Scientist: The target is rubredoxin from Dyella. The site combines a helical stretch with neighbouring strands and cysteine-bearing loops.

Target sequence: MTPACADGVLCTCCGRLYEASKGCPSIGIPAGTPWEDIPMNWRCPDCGAGRSSFESVEVIYQKAYCVLAEF

Starting minibinder, 90 residues: SIIKIMEKLIKELKKNGIGNELVDDIKEFVKDTGENIKKNKSKYKKKYKKLLKKLKKLFEKVRKDPEKYPTVLKYLAVLIVLLLKLVKKN

A model of the two together, with the target as the first chain:
Amino acid sequence: MTPACADGVLCTCCGRLYEASKGCPSIGIPAGTPWEDIPMNWRCPDCGAGRSSFESVEVIYQKAYCVLAEF
Amino acid sequence: SIIKIMEKLIKELKKNGIGNELVDDIKEFVKDTGENIKKNKSKYKKKYKKLLKKLKKLFEKVRKDPEKYPTVLKYLAVLIVLLLKLVKKN
């Protein structure tokens, strides 16, 4: 179907995208680090939100699709 | 905040040269935050619904070719979900 379009998680507080292929090297997360391997005490470098504020892009697409089907 | 997501979407729309009419609408929302939203709840709900209709059209277009605008698609989806949560919360 479509390659790689659902790769990543988004901070729902500020919209920062985390992509495993890019990592977050400025704060010590190298490229290629899976979201599952990110430390639990990691915080969004833009807004300071914890991991619980991030949602997978796939889940966000699914929610948006369902909402738009009703609208 | 939703404003940061709106700013990121504006940046990506301009970068990719699509959805320019949405850019203006989103900028109006960024300007309208704060006490004005609270005083004009029903006007705010109308603006959300109008924006959601335009976001729906662009989301459906971008979904058909997701390899072309993957970052736009991601921010569109987040904004749609967040705006609807705000509408339902009220």

How does the variant A77Y/V78F fare?

Colleague: All structures and outcomes here are computed predictions, with no assay behind them. Predicted affinity is lower. In the starting binder's helix 5, Ala77 rests against target Ile60 and Tyr61, and Val78 against target Leu10 and Ile60. The variant cannot be placed reliably, perhaps because two aromatic rings crowd this patch.

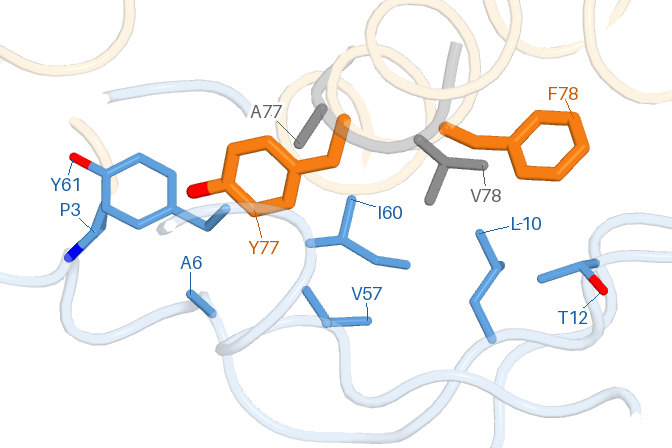
A77Y/V78F near target Leu10, Ile60 and Tyr61, with old side chains gray, new ones orange and target residues blue. Only one of the repeated predictions is pictured each time, with dashes for its possible hydrogen bonds; only those that persist from model to model count as bonds in the text.

Scientist: What about K56E/K74A?

Colleague: Predicted affinity is about the same, so the starting design stays. Binder position 56 loses its hydrogen bond to target Leu68's backbone. Position 74 loses a salt bridge to target Glu19, keeping only its contact with Val57. New contacts from binder Pro66 and Pro70 may compensate.

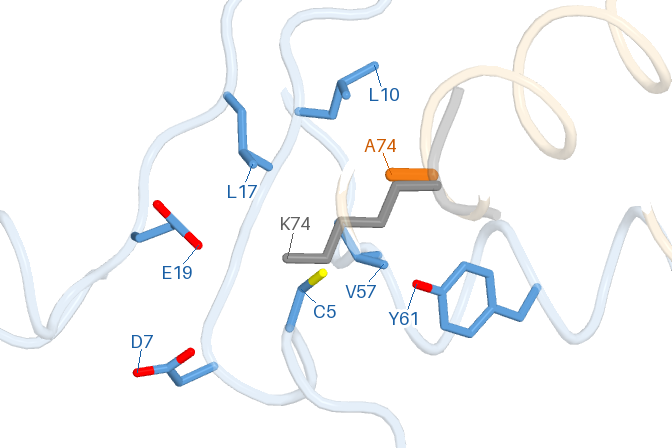
K74A beside target Leu17, Glu19, Val57 and Tyr61.

Scientist: And K4R/L52D/A77E?

Colleague: Predicted affinity is lower, with no dependable binding arrangement. Acids replace binder Leu52, which meets target Phe71, and Ala77, beside target Ile60. Burying charge against these nonpolar residues is plausibly costly, though no mutation is isolated.

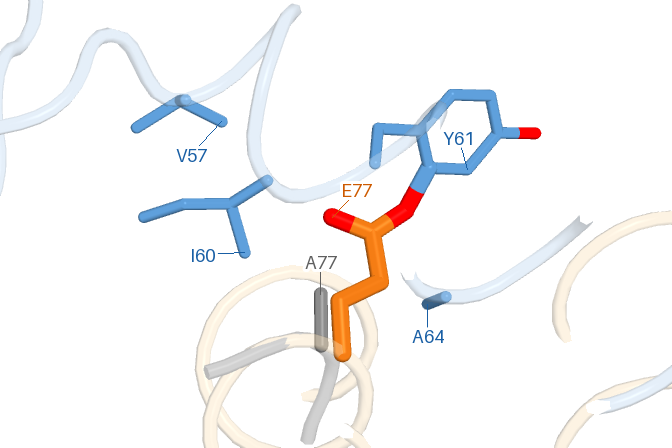
A77E with target Ile60, Tyr61 and Ala64.

Scientist: What does K4E/L82M do?

Colleague: It lowers predicted affinity. Originally, binder Lys4 lies against target Cys14, and Leu82 only grazes target Thr12. The variant's placement is too uncertain for contacts to explain the drop.

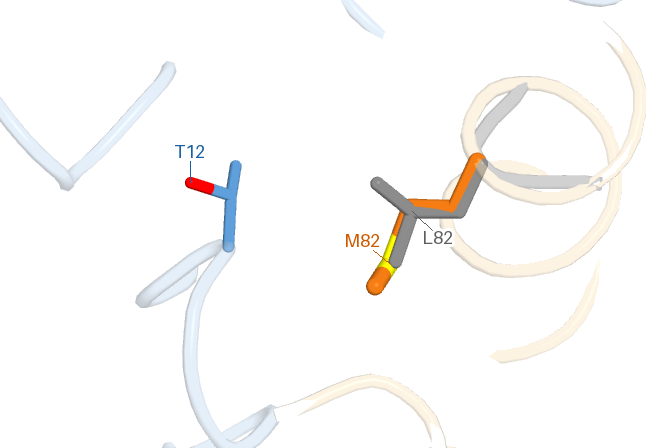
L82M near target Thr12, overlaid on the earlier design's pose.

Scientist: How about L52Q/L82N?

Colleague: Predicted affinity is higher, making this the best design so far. Gln52, in binder helix 4, still touches target Phe71, adds Leu68 and hydrogen-bonds to Val67's backbone. Binder Asn82 bonds to the backbone of target Thr12. Leucine's side chain can form neither bond, so either amide may help.

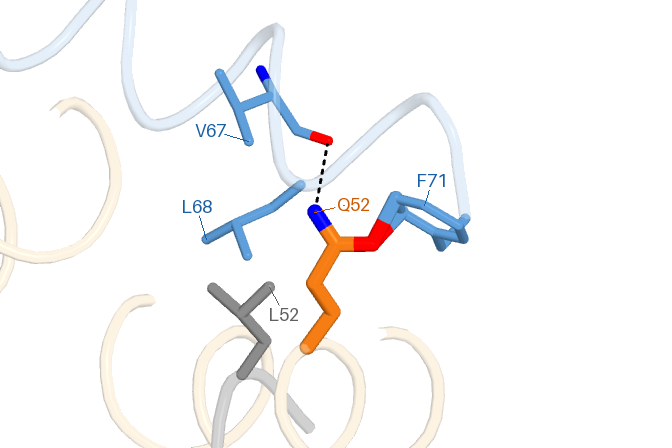
L52Q beside target Val67, Leu68 and Phe71.

Scientist: From there, K8R/Q52M?

Colleague: Predicted affinity is higher again, and both mutations carry forward. In binder helix 1, Arg8 keeps lysine's salt bridge to target Asp46 and bond to Cys14's backbone, and also reaches Gly15. Its broad guanidinium group may suit this loop. Binder Met52 retains only the contact with target Phe71, while Lys56 regains a backbone bond to target Leu68 that the previous variant lacks.

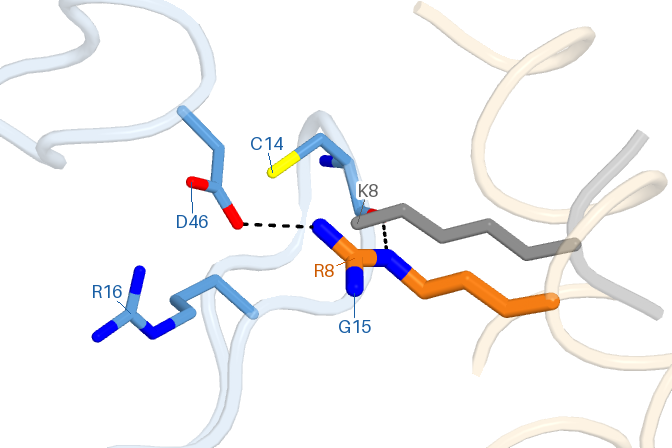
K8R with target Cys14, Gly15 and Asp46.

Scientist: What happens with K4M/L73Y/K74M?

Colleague: This has higher predicted affinity and becomes the best design so far. Binder Met4 touches target Asp46 as well as Cys14, and Tyr73 stays against target Tyr61. Binder Met74 keeps target Leu10 and Leu17, trading Val57 and Tyr61 for Cys5. An uncharged, flexible chain plausibly suits that greasy patch, but the three effects cannot be separated.

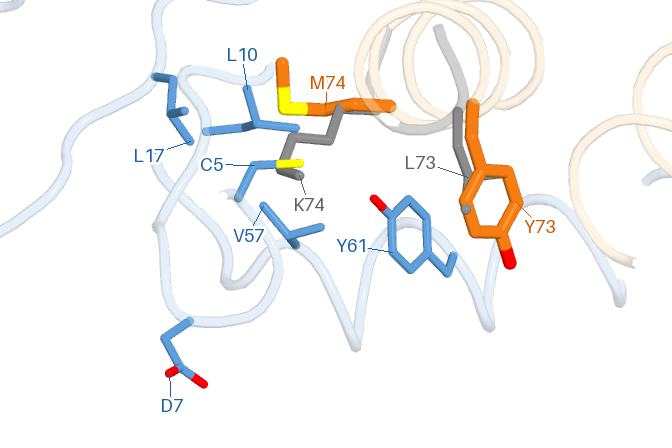
K74M and L73Y near target Cys5, Leu10, Leu17 and Tyr61.

Scientist: And P70S/M74I?

Colleague: Predicted affinity comes out lower. Binder Pro70 sits against target Pro3, which serine only skims. Binder Ile74 gains target Tyr61 but loses Leu17. Either the missing proline ring or isoleucine's shorter reach could matter.

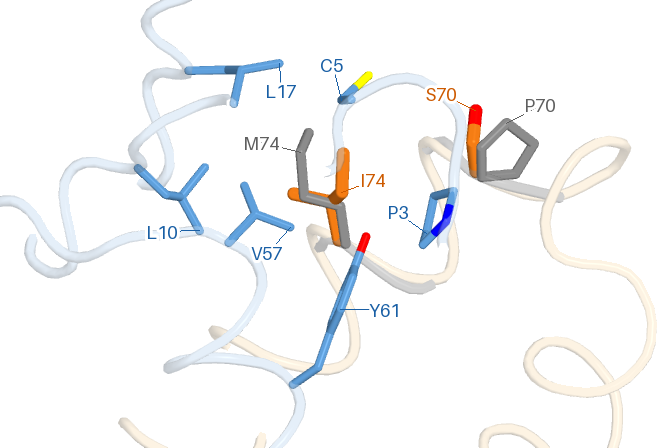
M74I and P70S with target Pro3, Leu10, Leu17 and Tyr61.

Scientist: What of I5L/M74F/A77Y?

Colleague: Predicted affinity is far lower. Binder Leu5 preserves isoleucine's contacts, but Phe74 leaves target Leu10 and Leu17, and Tyr77 exchanges target Tyr61 for Lys63 and Ala64. The binder shifts and its helix 4 loses contacts with target Phe71, suggesting that the larger rings push it out of place.

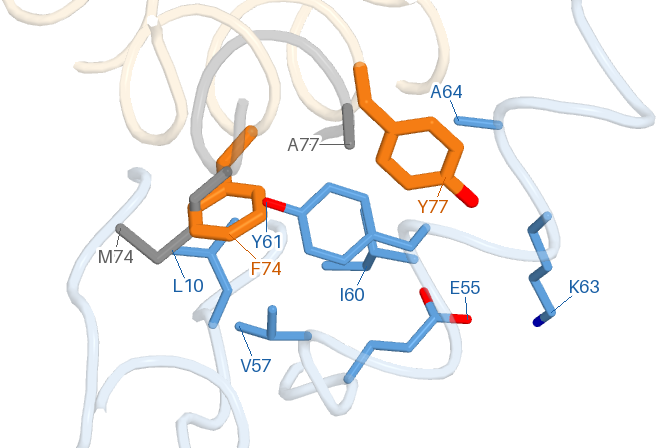
M74F and A77Y among target Val57, Ile60, Tyr61 and Ala64.

Scientist: How does E21H/I37K/Y48I compare?

Colleague: Its predicted affinity is lower. Binder Tyr48 leans on target Phe71, an aromatic pairing that disappears with isoleucine. Binder positions 21 and 37 have no lasting target contact before or after, so any effect there is probably indirect.

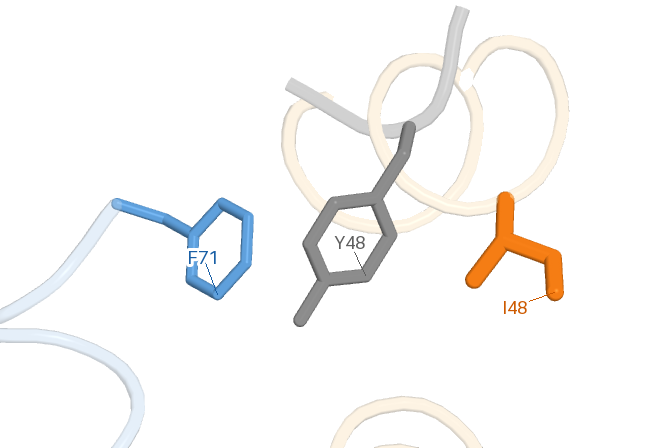
Y48I beside target Phe71.

Scientist: And F59M/A77L?

Colleague: That also lowers predicted affinity. Binder Phe59 spans target Ala64, Tyr65 and Leu68, whereas methionine reaches only Leu68, suggesting that a broad ring covers this helix better. Binder Leu77 has the same partners as alanine, so its bulk brings no new ones.

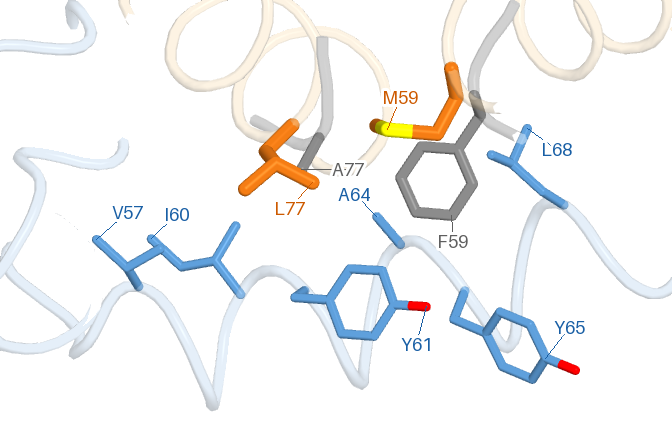
A77L and F59M along target Ile60, Tyr61, Tyr65 and Leu68.

Scientist: What comes of R8D/K49I/Y73F?

Colleague: Much lower predicted affinity. Binder Asp8 loses the salt bridge to target Asp46 and the bond to Cys14's backbone, and its negative charge may repel Asp46. Binder Ile49 and Phe73 keep their predecessors' partners, making position 8 the likeliest cause.

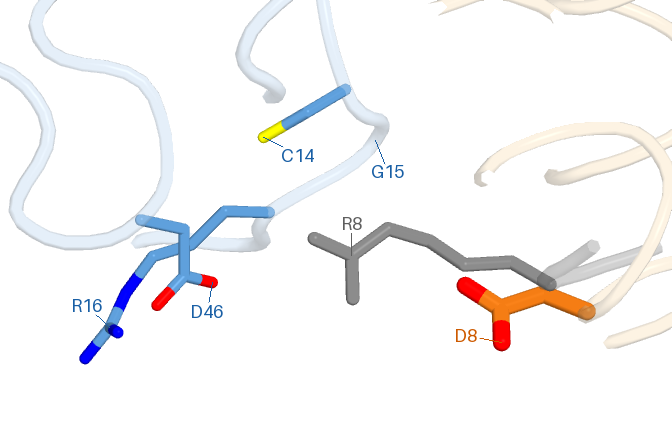
R8D near target Cys14, Gly15 and Asp46.

Scientist: What about F59W/A77S/V78L?

Colleague: Predicted affinity is higher, and all three mutations join the best design so far. Binder Trp59 lays a larger ring over target Ala64, Tyr65 and Leu68. Binder Leu78 settles against target Leu10, Thr12 and Ile60, where valine makes only glancing contact. Binder Ser77 stays small, keeping target Tyr61 but losing Ile60. Fuller packing at 59 and 78 may explain the gain.

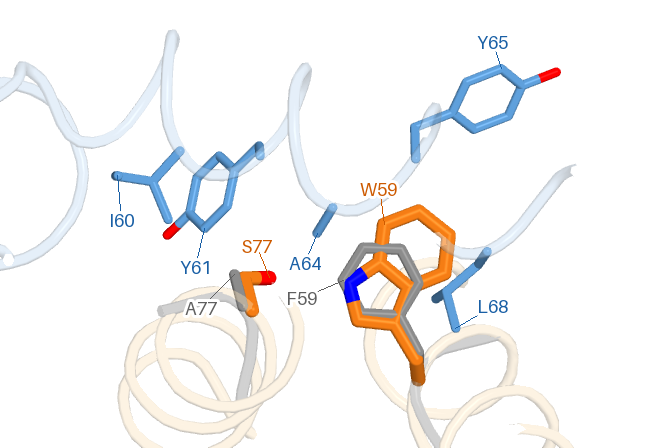
F59W and A77S with target Tyr61, Ala64, Tyr65 and Leu68.

Scientist: How does I5V/R8F/Y73D do?

Colleague: Predicted affinity is far lower. Binder Phe8 still touches target Cys14 and Gly15, but its ring offers neither arginine's hydrogen bond nor its salt bridge. Binder Val5 loses target Cys13. Binder Asp73 gains a hydrogen bond to target Tyr61, apparently too little to compensate.

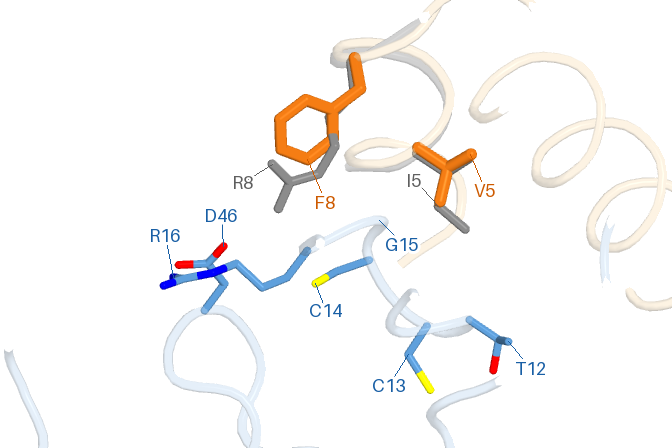
R8F and I5V beside target Cys13, Cys14, Gly15 and Asp46.

Scientist: And R8K/D32N/Y73L?

Colleague: Here predicted affinity is lower. Binder Lys8 keeps the bond to target Cys14's backbone but lacks the Asp46 salt bridge, although lysine forms it in earlier designs. Arginine may hold it more reliably. Binder Leu73 still meets target Tyr61, and position 32 remains without steady contact.

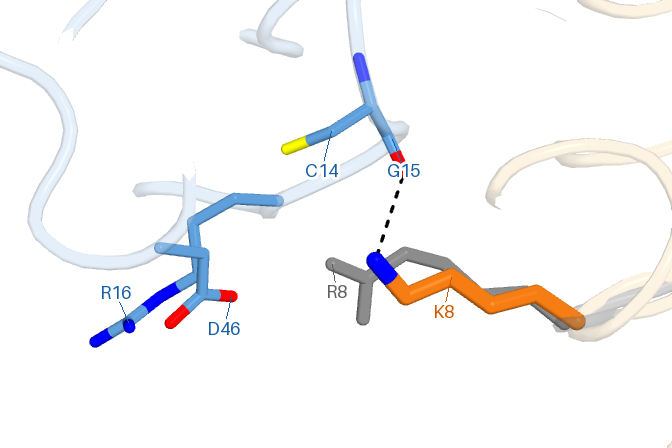
R8K with target Cys14, Gly15 and Asp46.

Scientist: What does I3P/W59Y give?

Colleague: Lower predicted affinity, which the contacts don't explain. Binder Tyr59 keeps tryptophan's partners and adds a bond to target Tyr61's backbone. Its smaller ring may cover less surface, or binder Pro3, off the interface, may disturb helix 1.

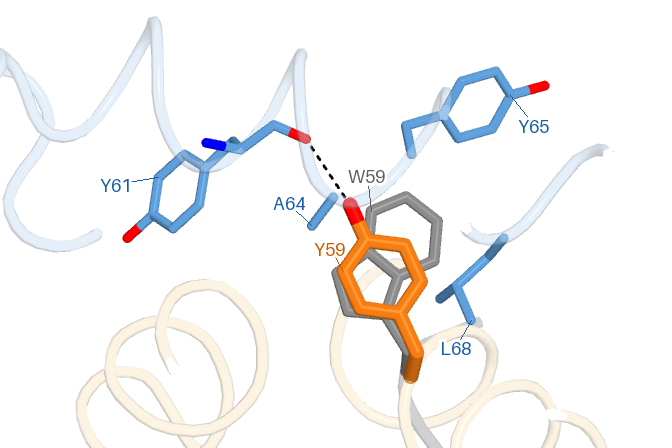
W59Y near target Tyr61, Ala64, Tyr65 and Leu68.

Scientist: And I2A/K56L/S77E?

Colleague: Predicted affinity is much lower, and the binder sits differently. Its Leu56 lacks lysine's bond to target Leu68's backbone, its Glu77 meets target Leu10 instead of Tyr61, and its Ala2 loses a faint touch on target Cys13. The missing bond or the larger, charged residue at 77 could drive the rearrangement.

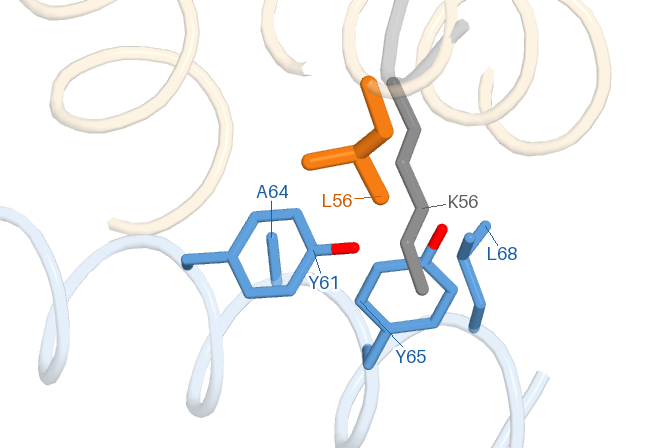
K56L near target Ala64, Tyr65 and Leu68, with the old binder overlaid on the new pose.

Scientist: Which design is best overall?

Colleague: The one completed by F59W/A77S/V78L, with a confidently modelled interface and far higher predicted affinity than the start. Altogether it carries K4M/K8R/L52M/F59W/L73Y/K74M/A77S/V78L/L82N.

Final sequence: SIIMIMERLIKELKKNGIGNELVDDIKEFVKDTGENIKKNKSKYKKKYKKLMKKLKKLWEKVRKDPEKYPTVYMYLSLLIVNLLKLVKKN

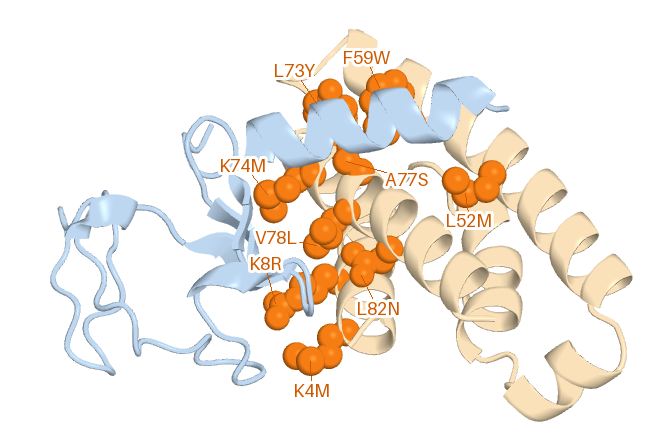
The final complex, with the target pale blue, the binder pale orange and side chains that differ from the start as orange spheres.

Scientist: So what does this target want from a binder?

Colleague: Since the mutations come in groups, individual preferences are inferences. In binder helix 1, the predictions favor arginine at 8, linking target Asp46 and the Cys14 backbone. In helix 4, they favor a broad aromatic at 59 over target Ala64, Tyr65 and Leu68, Lys56 bonding to the target backbone, and Tyr48 and Met52 around target Phe71.

In helix 5, they favor flexible, nonpolar Met74 and Leu78 near target Leu10, Tyr73 against target Tyr61, an amide at 82 for target Thr12's backbone, and a small residue at 77. They argue against bulky or acidic residues at 77, acidic or aromatic ones at 8, and removing the binder's rings at 48 and 59.